The binder covers a largely greasy surface on its target, a bacterial prolyl aminopeptidase, an enzyme that removes proline from the front end of peptides. The sequence used here may be only one domain of the protein. The covered surface has three parts: an early helix that offers nonpolar side chains, a neighboring strand whose backbone edge is open for pairing, and a helical patch farther along the chain where nonpolar and charged residues mix. The binder is a minibinder of 63 residues. Its first strand lies along the target's strand, its second helix rests near the target's early helix, and its loops reach the patch. The structures and binding effects described here are all computed estimates, and only experiment could confirm them.

Target sequence: MTEDIERLREYLGIRCWVVAGVSWGVTLGLVYAQRHPERVLAMALGAITSGTRTEIDWITRDMGRIFPREWEEFTAPVPVGERHGDLAVAYARLVADPDAAVREELARRWCAWEDTHVSLMPGWTPSPRYEDATFRMIFARLVTHYWSHECFLVPNQILDGMSRLAGIPALLVHGRFDVSGPLDTAWKLSRAWPESRLVVVDDAGHGGGGFDSALVAALDSFSGP

Starting binder sequence: MKEVVEKMSDFEIVLIPPKKEEIRKKLEKFIEEYQGKDFPEIELEEDEGNLIIRVKLTEKTLN

Modelled complex:
């Protein structure tokens, strides 16, 4: 991904640009910026994640303490011998199962769990995108592929590489109710990034409330007329 | 930028170049030549004179 973006930049004759992303796009954007910091004018990032083992375990296992019934439904189709291991690895295999009925059911359950762990926000409603079987399969295949390989990152790669972002201005937007990406990740990144500002949106979760407005303001501040 | 943020998805990087260059035609040519050939999916749009470039992960990028 990062070298593909550089091939595009070189083809277009662009020296540098503003980088934005939400959720997994944050992790992708940070990896890009840490490899090519001289190419990044500013960053506007919402719903902060950094692709760590701890973050993956938080979502796939620890969140079961918050949503115990839904977590039991999430793990029920996983073979008993694998339920105490890496659930992202088990799910990556099962959503790629040669039996279409198996992979489609596991994609549905992955997406149902996704809807669950992003649901802590007043006024939250389920995403209609998970009603589409094709979208469920693509989403589940993408997420489980990356998480089963620890996002193809060295442990703590993003946090340990934050000094590479020195001099790049940034706005980090994060919802108060976002327990899927706990605020401590955003906090740690902002503390390691002097030119950043962390905006906590008190009425938002993993989106919703004032989240979009804050991210719009961030982009407007870095983008010209 | 309201429309840009409204459309943002989890599996993309959004890139916004400075406005000082005419790059739309180069980007359209790049997409025509490279889309679906070992390169991530690209979408483009304009917003208040800014060119918005979305580089997206898709199922094709898993292989």
């Amino acid at each position: 991904m990062t070298e593909d973006i550089e091939r595009l930049r070189e083809y277009l004759g662009i020296r540098c640009w503003v980088v934005a992303g939400v959720s997994w796009g944050v992790t992708l954007g940070l990896v890009y910026a840490q490899r090519h910091p001289e190419r990044v004018l500013a960053m506007a990032l919402g719903a902060i994640t950094s692709g760590t083992r701890t973050e993956i375990d938080w979502i796939t296992r620890d969140m079961g303490r918050i949503f115990p019934r839904e977590w039991e439904e999430f793990t029920a189709p996983v073979p008993v011998g694998e339920r105490h291991g890496d659930l992202a690895v088990a799910y990556a295999r099962l959503v790629a199962d040669p039996d279409a009925a198996v992979r489609e059911e596991l994609a549905r359950r992955w997406c149902a769990w996704e809807d669950t762990h992003v649901s802590l926000m007043p006024g939250w409603t389920p995403s209609p995108r998970y009603e589409d079987a094709t979208f469920r399969m693509i989403f589940a295949r993408l997420v489980t592929h990356y998480w089963s390989h620890e996002c193809f990152l060295v442990p703590n790669q993003i946090l340990d590489g934050m000094s590479r972002l020195a001099g790049i201005p940034a706005l980090l937007v994060h919802g108060r109710f976002d327990v899927s990406g706990p605020l401590d990740t955003a906090w740690k990144l902002s503390r390691a990034w002097p030119e950043s500002r962390l905006v906590v949106v008190d009425d938002a979760g993993h989106g919703g409330g004032g989240f979009d407005s804050a991210l719009v303001a961030a982009l407007d501040s870095f983008s010209g007329p | 930028m309201k429309e840009v943020v409204e459309k943002m998805s989890d599996f993309e990087i959004v890139l916004i170049p400075p406005k000082k260059e005419e790059i739309r035609k180069k980007l359209e040519k790049f997409i025509e030549e490279y889309q679906g050939k070992d390169f991530p999916e690209i979408e483009l749009e304009e917003d208040e004179g800014n060119l918005i470039i979305r580089v997206k992960l898709t199922e094709k990028t898993l292989n």

The starting design is the baseline until a mutant is predicted to bind better and takes its place.

The review begins in the binder's third strand with V55A. In the baseline, the binder's Val55 sits against the target's Met1 and Ile5, at the start of the early helix. Affinity after V55A is predicted to stand below that of the baseline, which is kept. Ala55 only grazes Met1 and Ile5, and at a distance the binder's Lys19 loses its hydrogen bond to the backbone of the target's Gly224 and its contact with Pro225. The likely reason is size: alanine is too small to cover the nonpolar surface that valine covers.

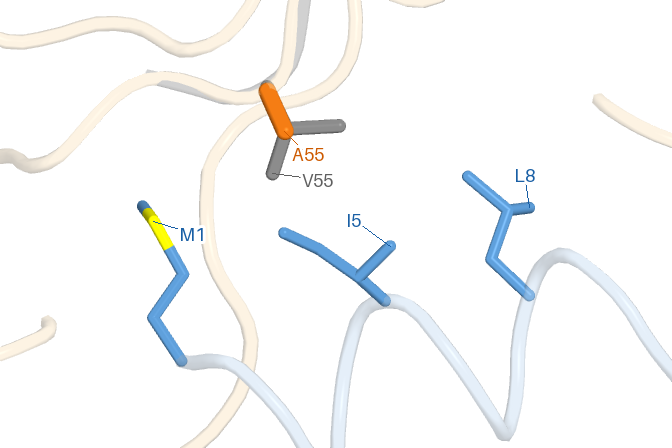
Close-up of V55A with the target's Met1, Ile5 and Leu8; the old side chain is gray, the new one orange and the target's residues blue. The close-ups each come from a single predicted structure, whose polar contacts are dashed; the discussion ignores those that don't recur across predictions.

The next mutant combines I13V, L15F and L62E. Ile13 and Leu15 lie on the binder's first strand; Ile13 touches the target's Ile5, Val19 and Gly29, and Leu15 touches Ile5 and Trp17. Leu62, near the binder's tail, rests on Arg141, Leu142 and His145 of the target. Predicted affinity for the triple mutant goes down, and the baseline stays. Val13 now meets Leu28 and Gly29, while Phe15 spreads over Ile5, Trp17, Val19 and Tyr32. Glu62 makes no lasting contact, and Lys19 again loses its bond to Gly224. One plausible cost is the exchange of a nonpolar side chain for a charged one at 62, but the three replacements are not separated here.

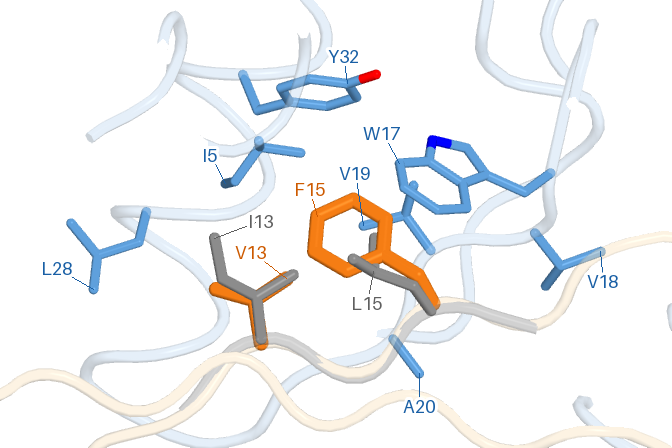
Close-up of I13V and L15F with the target's Ile5, Trp17, Val18, Val19, Ala20, Leu28 and Tyr32.

The following mutant carries I13V alone. The starting contacts of Ile13 are those just described: Ile5, Val19 and Gly29 of the target. I13V, applied to this binder, is predicted to yield a binder about equivalent to the baseline, which is not replaced. Val13 keeps Ile5 and gains Leu28 but gives up Val19 and Gly29. Valine is slightly smaller than isoleucine and just as nonpolar, which probably explains why so little changes. The result also suggests that the loss in the preceding triple mutant owes more to L15F, L62E or both than to I13V.

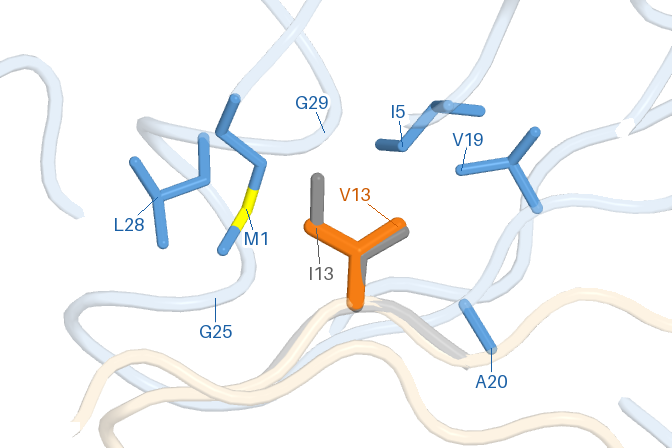
Close-up of I13V with the target's Met1, Ile5, Val19, Ala20, Gly25, Leu28 and Gly29.

F11Q changes a loop residue just ahead of the first strand. The binder's Phe11 lies among the target's Trp24, Phe139, Leu142 and Val143, a distinctly nonpolar group. Engagement of the target by the F11Q mutant is expected to persist about unchanged, so the baseline stands. Gln11 keeps only Phe139, and the neighboring Asp10 loses its contact with Ser23. On contacts alone a loss would seem likelier, and the model gives no clear reason why none appears.

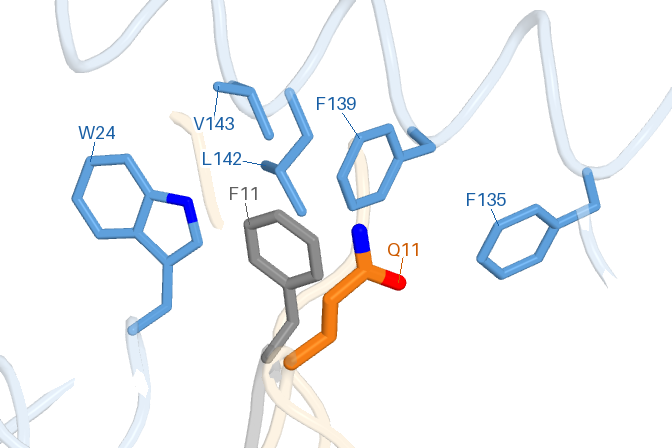
Close-up of F11Q with the target's Trp24, Phe135, Phe139, Leu142 and Val143.

Another triple mutant joins F11Y, I13F and P40T. Phe11 and Ile13 have the contacts already given, and the binder's Pro40, in the loop before its second strand, rests on the target's Met1 and Asp4. This mutant is predicted to bind the target far worse, and the baseline is retained. Tyr11 holds Phe139 and Leu142 but not Trp24 or Val143. Phe13 reaches widely, to Met1, Ile5, Val19, Gly25, Leu28 and Gly29, while Thr40 touches nothing steadily. Asp10 gains a backbone hydrogen bond with Trp24, and Leu27 and Phe30 gain contacts with Leu8 and Arg7. Against that, Val14 loses Ala20, Leu15 loses Ile5, and Lys19 loses its bond to Gly224. The bulk of phenylalanine at 13 may disturb the strand around it, though the blame cannot be divided among the three replacements.

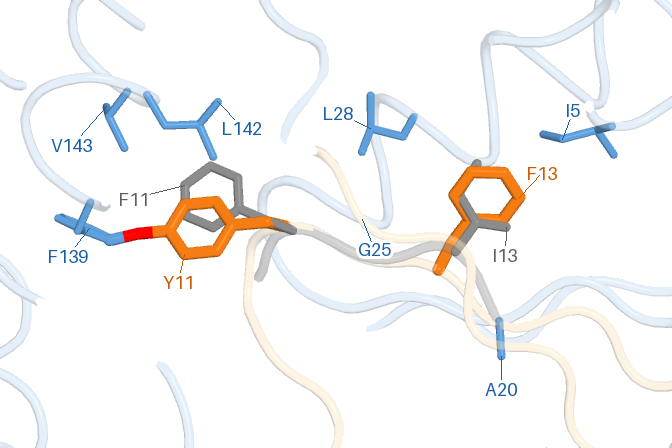
Close-up of I13F and F11Y with the target's Ile5, Ala20, Gly25, Leu28, Phe139, Leu142 and Val143.

N50D sits at the start of the binder's third strand. The side chain of Asn50 makes a hydrogen bond to the backbone of the target's Gly224, close to the end of the target chain. Affinity after N50D is predicted to stand about level with that of the baseline, which remains in place. Asp50 drops that hydrogen bond and merely brushes Ser223. Lys19 loses its own bond to Gly224, and Pro18 loses Leu41. The replacement turns a neutral polar side chain into a negative one, and the expected cost is too small to show, which hints that this hydrogen bond contributes little.

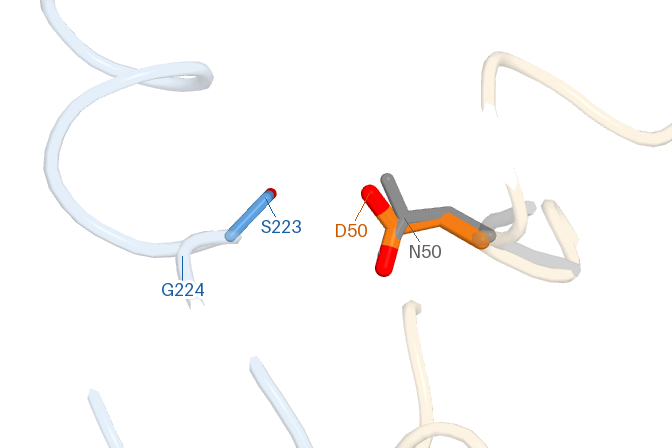
Close-up of N50D with the target's Ser223 and Gly224.

P17V falls near the end of the binder's first strand. The binder's Pro17 touches a single target residue, Ile14. Predicted affinity for the P17V mutant goes up, so P17V is carried forward and this mutant becomes the baseline. Val17 keeps Ile14 and adds the target's Trp17. The gain comes despite losses nearby, where Pro18 leaves Leu41 and Lys19 gives up both Gly224 and Pro225. The added nonpolar contact with a large aromatic residue is a reasonable explanation.

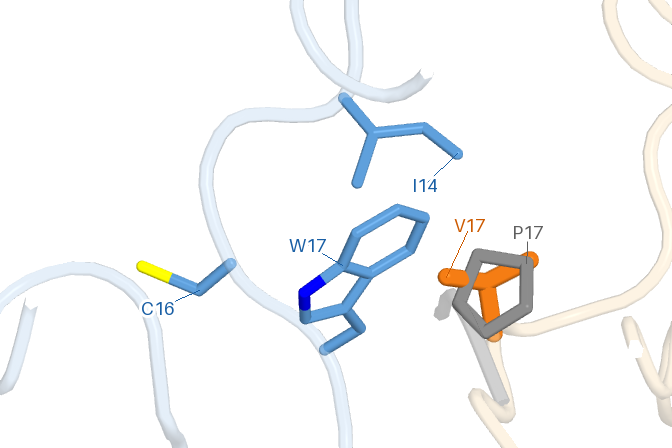
Close-up of P17V with the target's Ile14, Cys16 and Trp17.

With Val17 in place, I16V alters the residue beside it. The backbone of Ile16 forms a hydrogen bond with the backbone of the target's Val18, part of the pairing between the two strands. I16V, applied to this binder, is predicted to yield a binder about equivalent to the baseline, which does not change. The backbone bond survives. Ile13 shifts its contacts, gaining Met1 and Leu28 and losing Val19 and Tyr32, and Val55 loses Met1. Both side chains are nonpolar and the bond does not depend on either, so a neutral result is unsurprising.

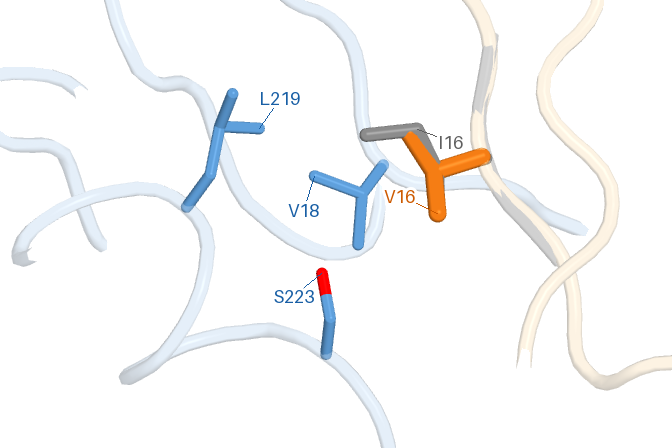
Close-up of I16V with the target's Val18, Leu219 and Ser223.

I13V now returns on the baseline that carries Val17. Here Ile13 touches the target's Ile5, Val19, Gly29 and Tyr32. Engagement of the target by this mutant is predicted to persist at about the same strength, and the baseline holds. Val13 rests on Ile5 and Leu28, as it does in the starting design. Val55 picks up Ile5, while Pro40 loses Met1. The similar size and greasiness of the two side chains again offer the simplest explanation.

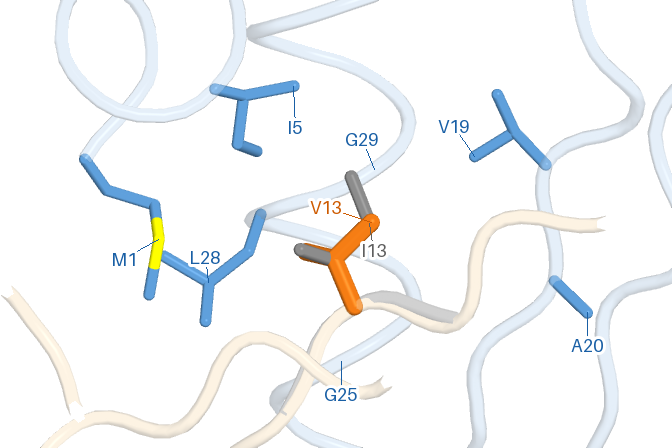
Close-up of I13V, on the baseline with Val17, showing the target's Met1, Ile5, Val19, Ala20, Gly25, Leu28 and Gly29.

The next mutant brings together L27I, E59I and T61S. Leu27, on the binder's second helix, rests on the target's Leu12. Glu59, in the tail, touches Ile138 and forms a salt bridge with Arg141, and Thr61 only skims Leu142 and Tyr146. This mutant is predicted to bind the target about as well as the baseline, which is kept. Ile27 retains Leu12, Ile59 trades its former contacts for Leu142, and Ser61 has no lasting contact. Nonpolar contact at 59 may offset the lost charge pairing, although the combined test cannot show this directly.

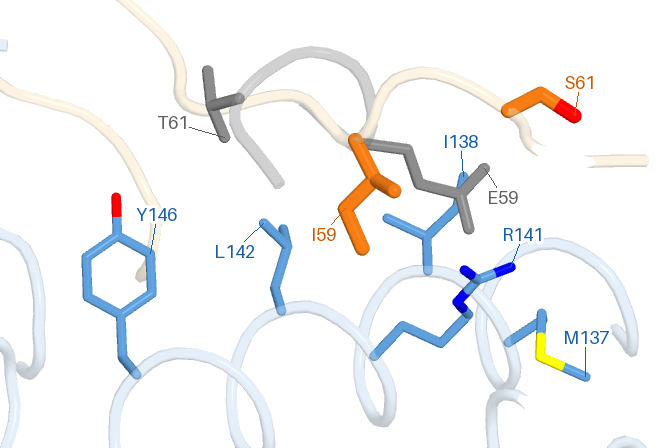
Close-up of E59I and T61S with the target's Met137, Ile138, Arg141, Leu142 and Tyr146.

S9G, K19F and Y34V are made together. The binder's Ser9, in the loop before the first strand, lightly meets the target's Val22. Lys19, in the loop after that strand, has no lasting contact in this baseline, and Tyr34, on the second helix, lightly meets Arg7. Affinity after these replacements is predicted to stand above that of the baseline, so all three are carried forward alongside P17V. The contacts do not explain the gain. Gly9 and Val34 meet the target as lightly as before, Phe19 still has no lasting contact, and the one new feature is the binder's Glu48 lying near the like-charged Asp220. Which of the three replacements matters remains open.

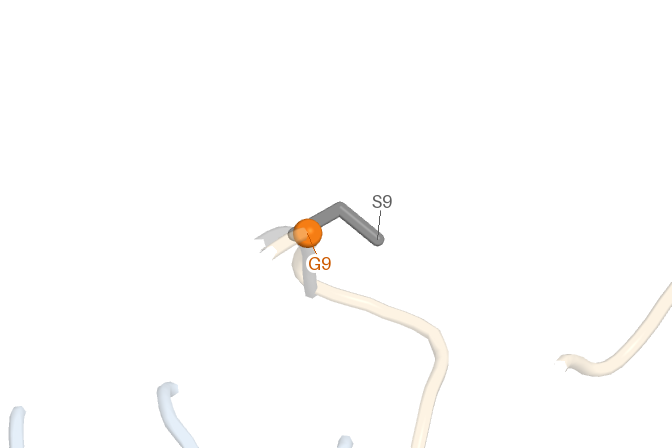
Close-up of S9G, where no target residue is near enough to be drawn.

On this new baseline, D10Q, K26S and E33L are combined. The binder's Asp10 touches the target's Ser23, forms backbone hydrogen bonds with Trp24 and Gly25, and makes a salt bridge with Arg129. Lys26 lies along Leu12, and Glu33 skims Tyr11. Predicted affinity for this mutant stays about the same, and the baseline is unchanged. Gln10 keeps the backbone bond with Gly25, exchanges the salt bridge for a hydrogen bond to Arg129, and touches Phe139. Ser26 has only light contact with Tyr11 and Leu12, Leu33 settles on Tyr11, and Ile23 loses Leu12. Glutamine is polar enough to stay partnered with the arginine, which may limit the cost of losing the charge.

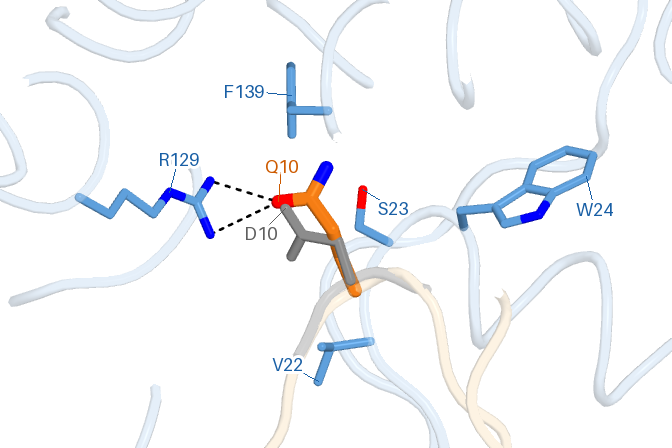
Close-up of D10Q with the target's Val22, Ser23, Trp24, Arg129 and Phe139.

V55F returns to the third strand. In this baseline the binder's Val55 touches only the target's Met1. V55F, applied to this binder, is predicted to yield a binder about equivalent to the baseline, which stays. Phe55 reaches Met1, Asp4, Ile5 and Leu8, and Leu27 also gains Leu8. The larger aromatic side chain covers more of the helix, yet the extra coverage brings no predicted gain, and the contacts do not say why.

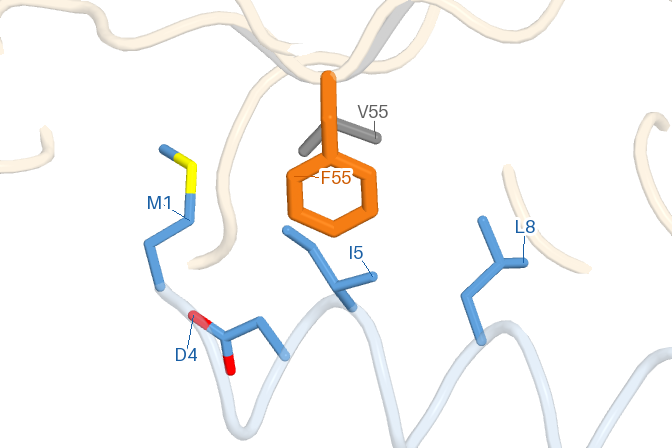
Close-up of V55F with the target's Met1, Asp4, Ile5 and Leu8.

L15M changes the middle of the binder's first strand, where Leu15 lies against the target's Ile5 and Trp17. Engagement of the target by the L15M mutant is expected to persist about unchanged, and the baseline remains. Met15 keeps both contacts, and the binder's Ile53 gains Trp17. Methionine is nonpolar and close to leucine in size, so it probably fills the same role.

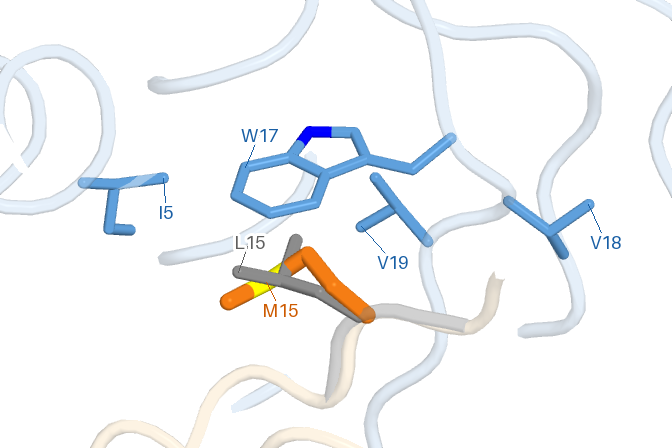
Close-up of L15M with the target's Ile5, Trp17, Val18 and Val19.

E12N, I13V and D38P form the next combination. The binder's Glu12 skims the target's Ala20, Gly21, Gly25 and Leu28; Ile13 touches Ile5, Leu28 and Gly29; and Asp38, in a loop, has no lasting contact. This mutant is predicted to bind the target about as well as the baseline, which is retained. Asn12 still skims everything but Leu28, Val13 loses only Gly29, and Pro38 remains free of contact, while Phe30 gains Arg7. With so little contact altered, a level result fits.

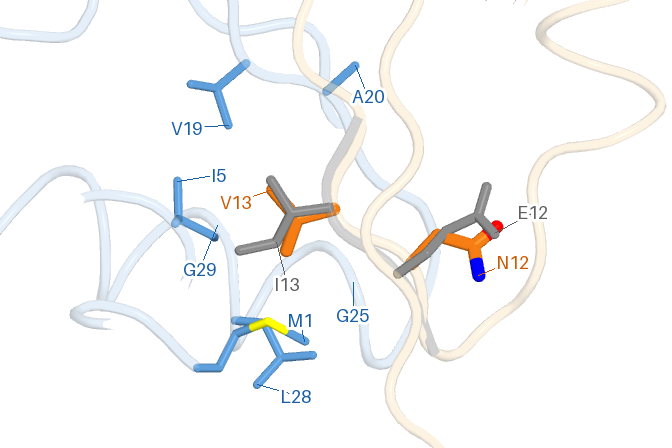
Close-up of I13V and E12N with the target's Met1, Ile5, Val19, Ala20, Gly25, Leu28 and Gly29.

I13V also appears alongside V55L and T61N. Ile13 has the contacts just listed, Val55 touches Met1, and Thr61 skims Tyr146. Affinity after the three replacements is predicted to stand about level with that of the baseline, which is not displaced. Val13 keeps Ile5 and Leu28, Leu55 extends over Met1, Ile5 and Leu8, and Asn61 loses its slight contact. Glu33 gains Tyr11. Leucine is larger than valine and equally nonpolar, so it can hold this surface, but no net benefit is predicted.

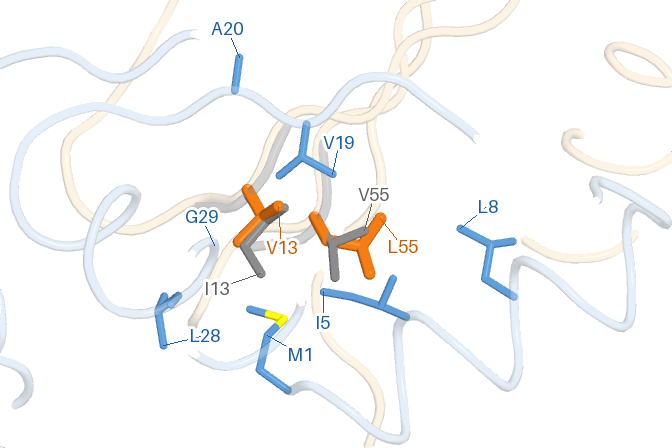
Close-up of I13V and V55L with the target's Met1, Ile5, Leu8, Val19, Ala20, Leu28 and Gly29.

V14L addresses another residue in the strand pairing. The binder's Val14 forms a backbone hydrogen bond with the target's Ala20 and also rests on it. Predicted affinity for the V14L mutant stays about the same, and the baseline stands. Leu14 preserves both the bond and the contact. A small neighbor such as alanine probably offers the longer side chain little more to touch.

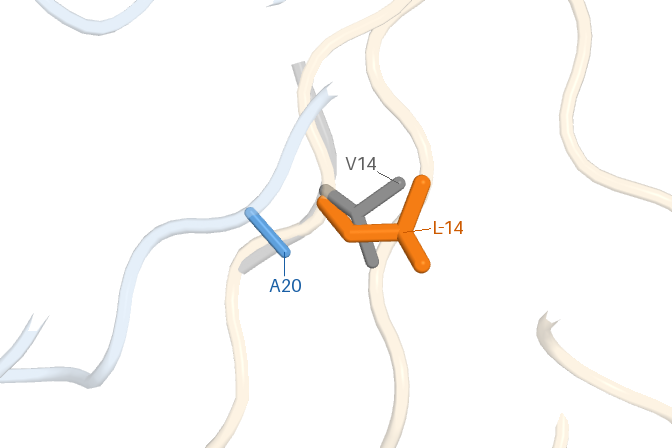
Close-up of V14L with the target's Ala20.

I16V is made once more, now on the baseline with Gly9, Val17, Phe19 and Val34. Ile16 forms its backbone hydrogen bond with the target's Val18 and also rests on that residue. I16V, applied to this binder, is predicted to yield a binder about equivalent to the baseline, which is kept. Val16 retains the backbone bond but loses the side-chain contact, and Leu15 loses Ile5. The lasting backbone bond may be what matters most here.

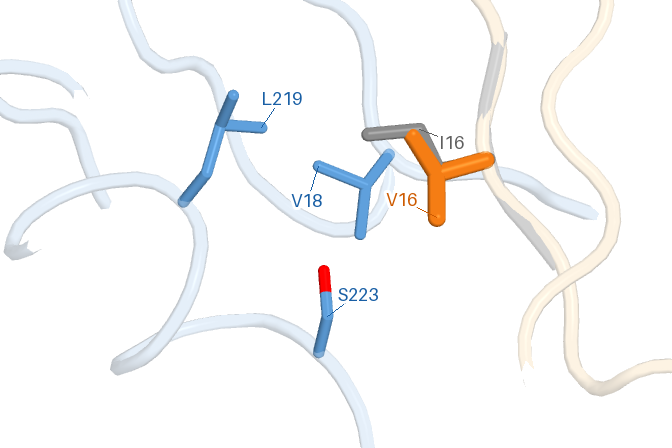
Close-up of I16V, on the baseline with Gly9, Val17, Phe19 and Val34, showing the target's Val18, Leu219 and Ser223.

The best design overall is therefore the starting binder with S9G, P17V, K19F and Y34V. Its predicted affinity is far above that of the starting design, and its modelled interface is confident.

Final binder sequence: MKEVVEKMGDFEIVLIVPFKEEIRKKLEKFIEEVQGKDFPEIELEEDEGNLIIRVKLTEKTLN

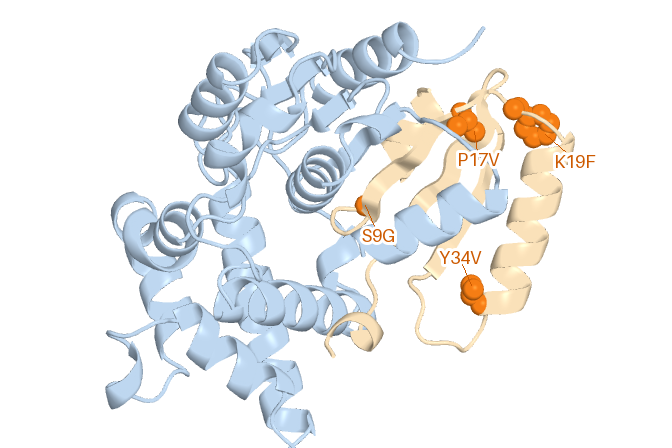
The whole final complex, with the target pale blue, the binder pale orange and the side chains that differ from the start shown as orange spheres.

For this target, the predictions favor a binder whose first strand pairs with the target's Val18 and Ala20 through its backbone and turns nonpolar side chains toward Ile5, Trp17 and Leu28. Position 17 gives the clearest lesson, since valine there is predicted to beat proline and also reaches Trp17. Positions 14 and 16 accept either of the branched or longer aliphatic side chains tried, provided the backbone bonds remain. Position 13 takes isoleucine or valine equally well, and position 15 takes leucine or methionine. Phenylalanine at 13 or 15 appears only in combinations predicted to be worse, so it calls for caution rather than a ban.

Position 55 needs a nonpolar side chain of at least valine's size over Met1 and the early helix. Alanine is predicted to be too small, while leucine and phenylalanine add contacts without adding affinity. Near the helical patch, a nonpolar residue at 62 is the safer choice, because glutamate there belongs to a losing combination, though its own share is unknown. Proline at 40 deserves the same provisional respect.

Polar contacts look more forgiving. Position 10 should keep a polar partner for Arg129, with aspartate and glutamine both acceptable in the contexts tried. The salt bridge from 59 and the hydrogen bond from 50 seem replaceable, and even Phe11 can become glutamine without a predicted loss. Glycine at 9, phenylalanine at 19 and valine at 34 are best kept as a set, because their benefit is predicted only together and their contacts do not explain it. Above all, the predictions warn against judging a replacement by how much surface it touches: broader contact at 13 or 55 brings no predicted gain in any mutant here.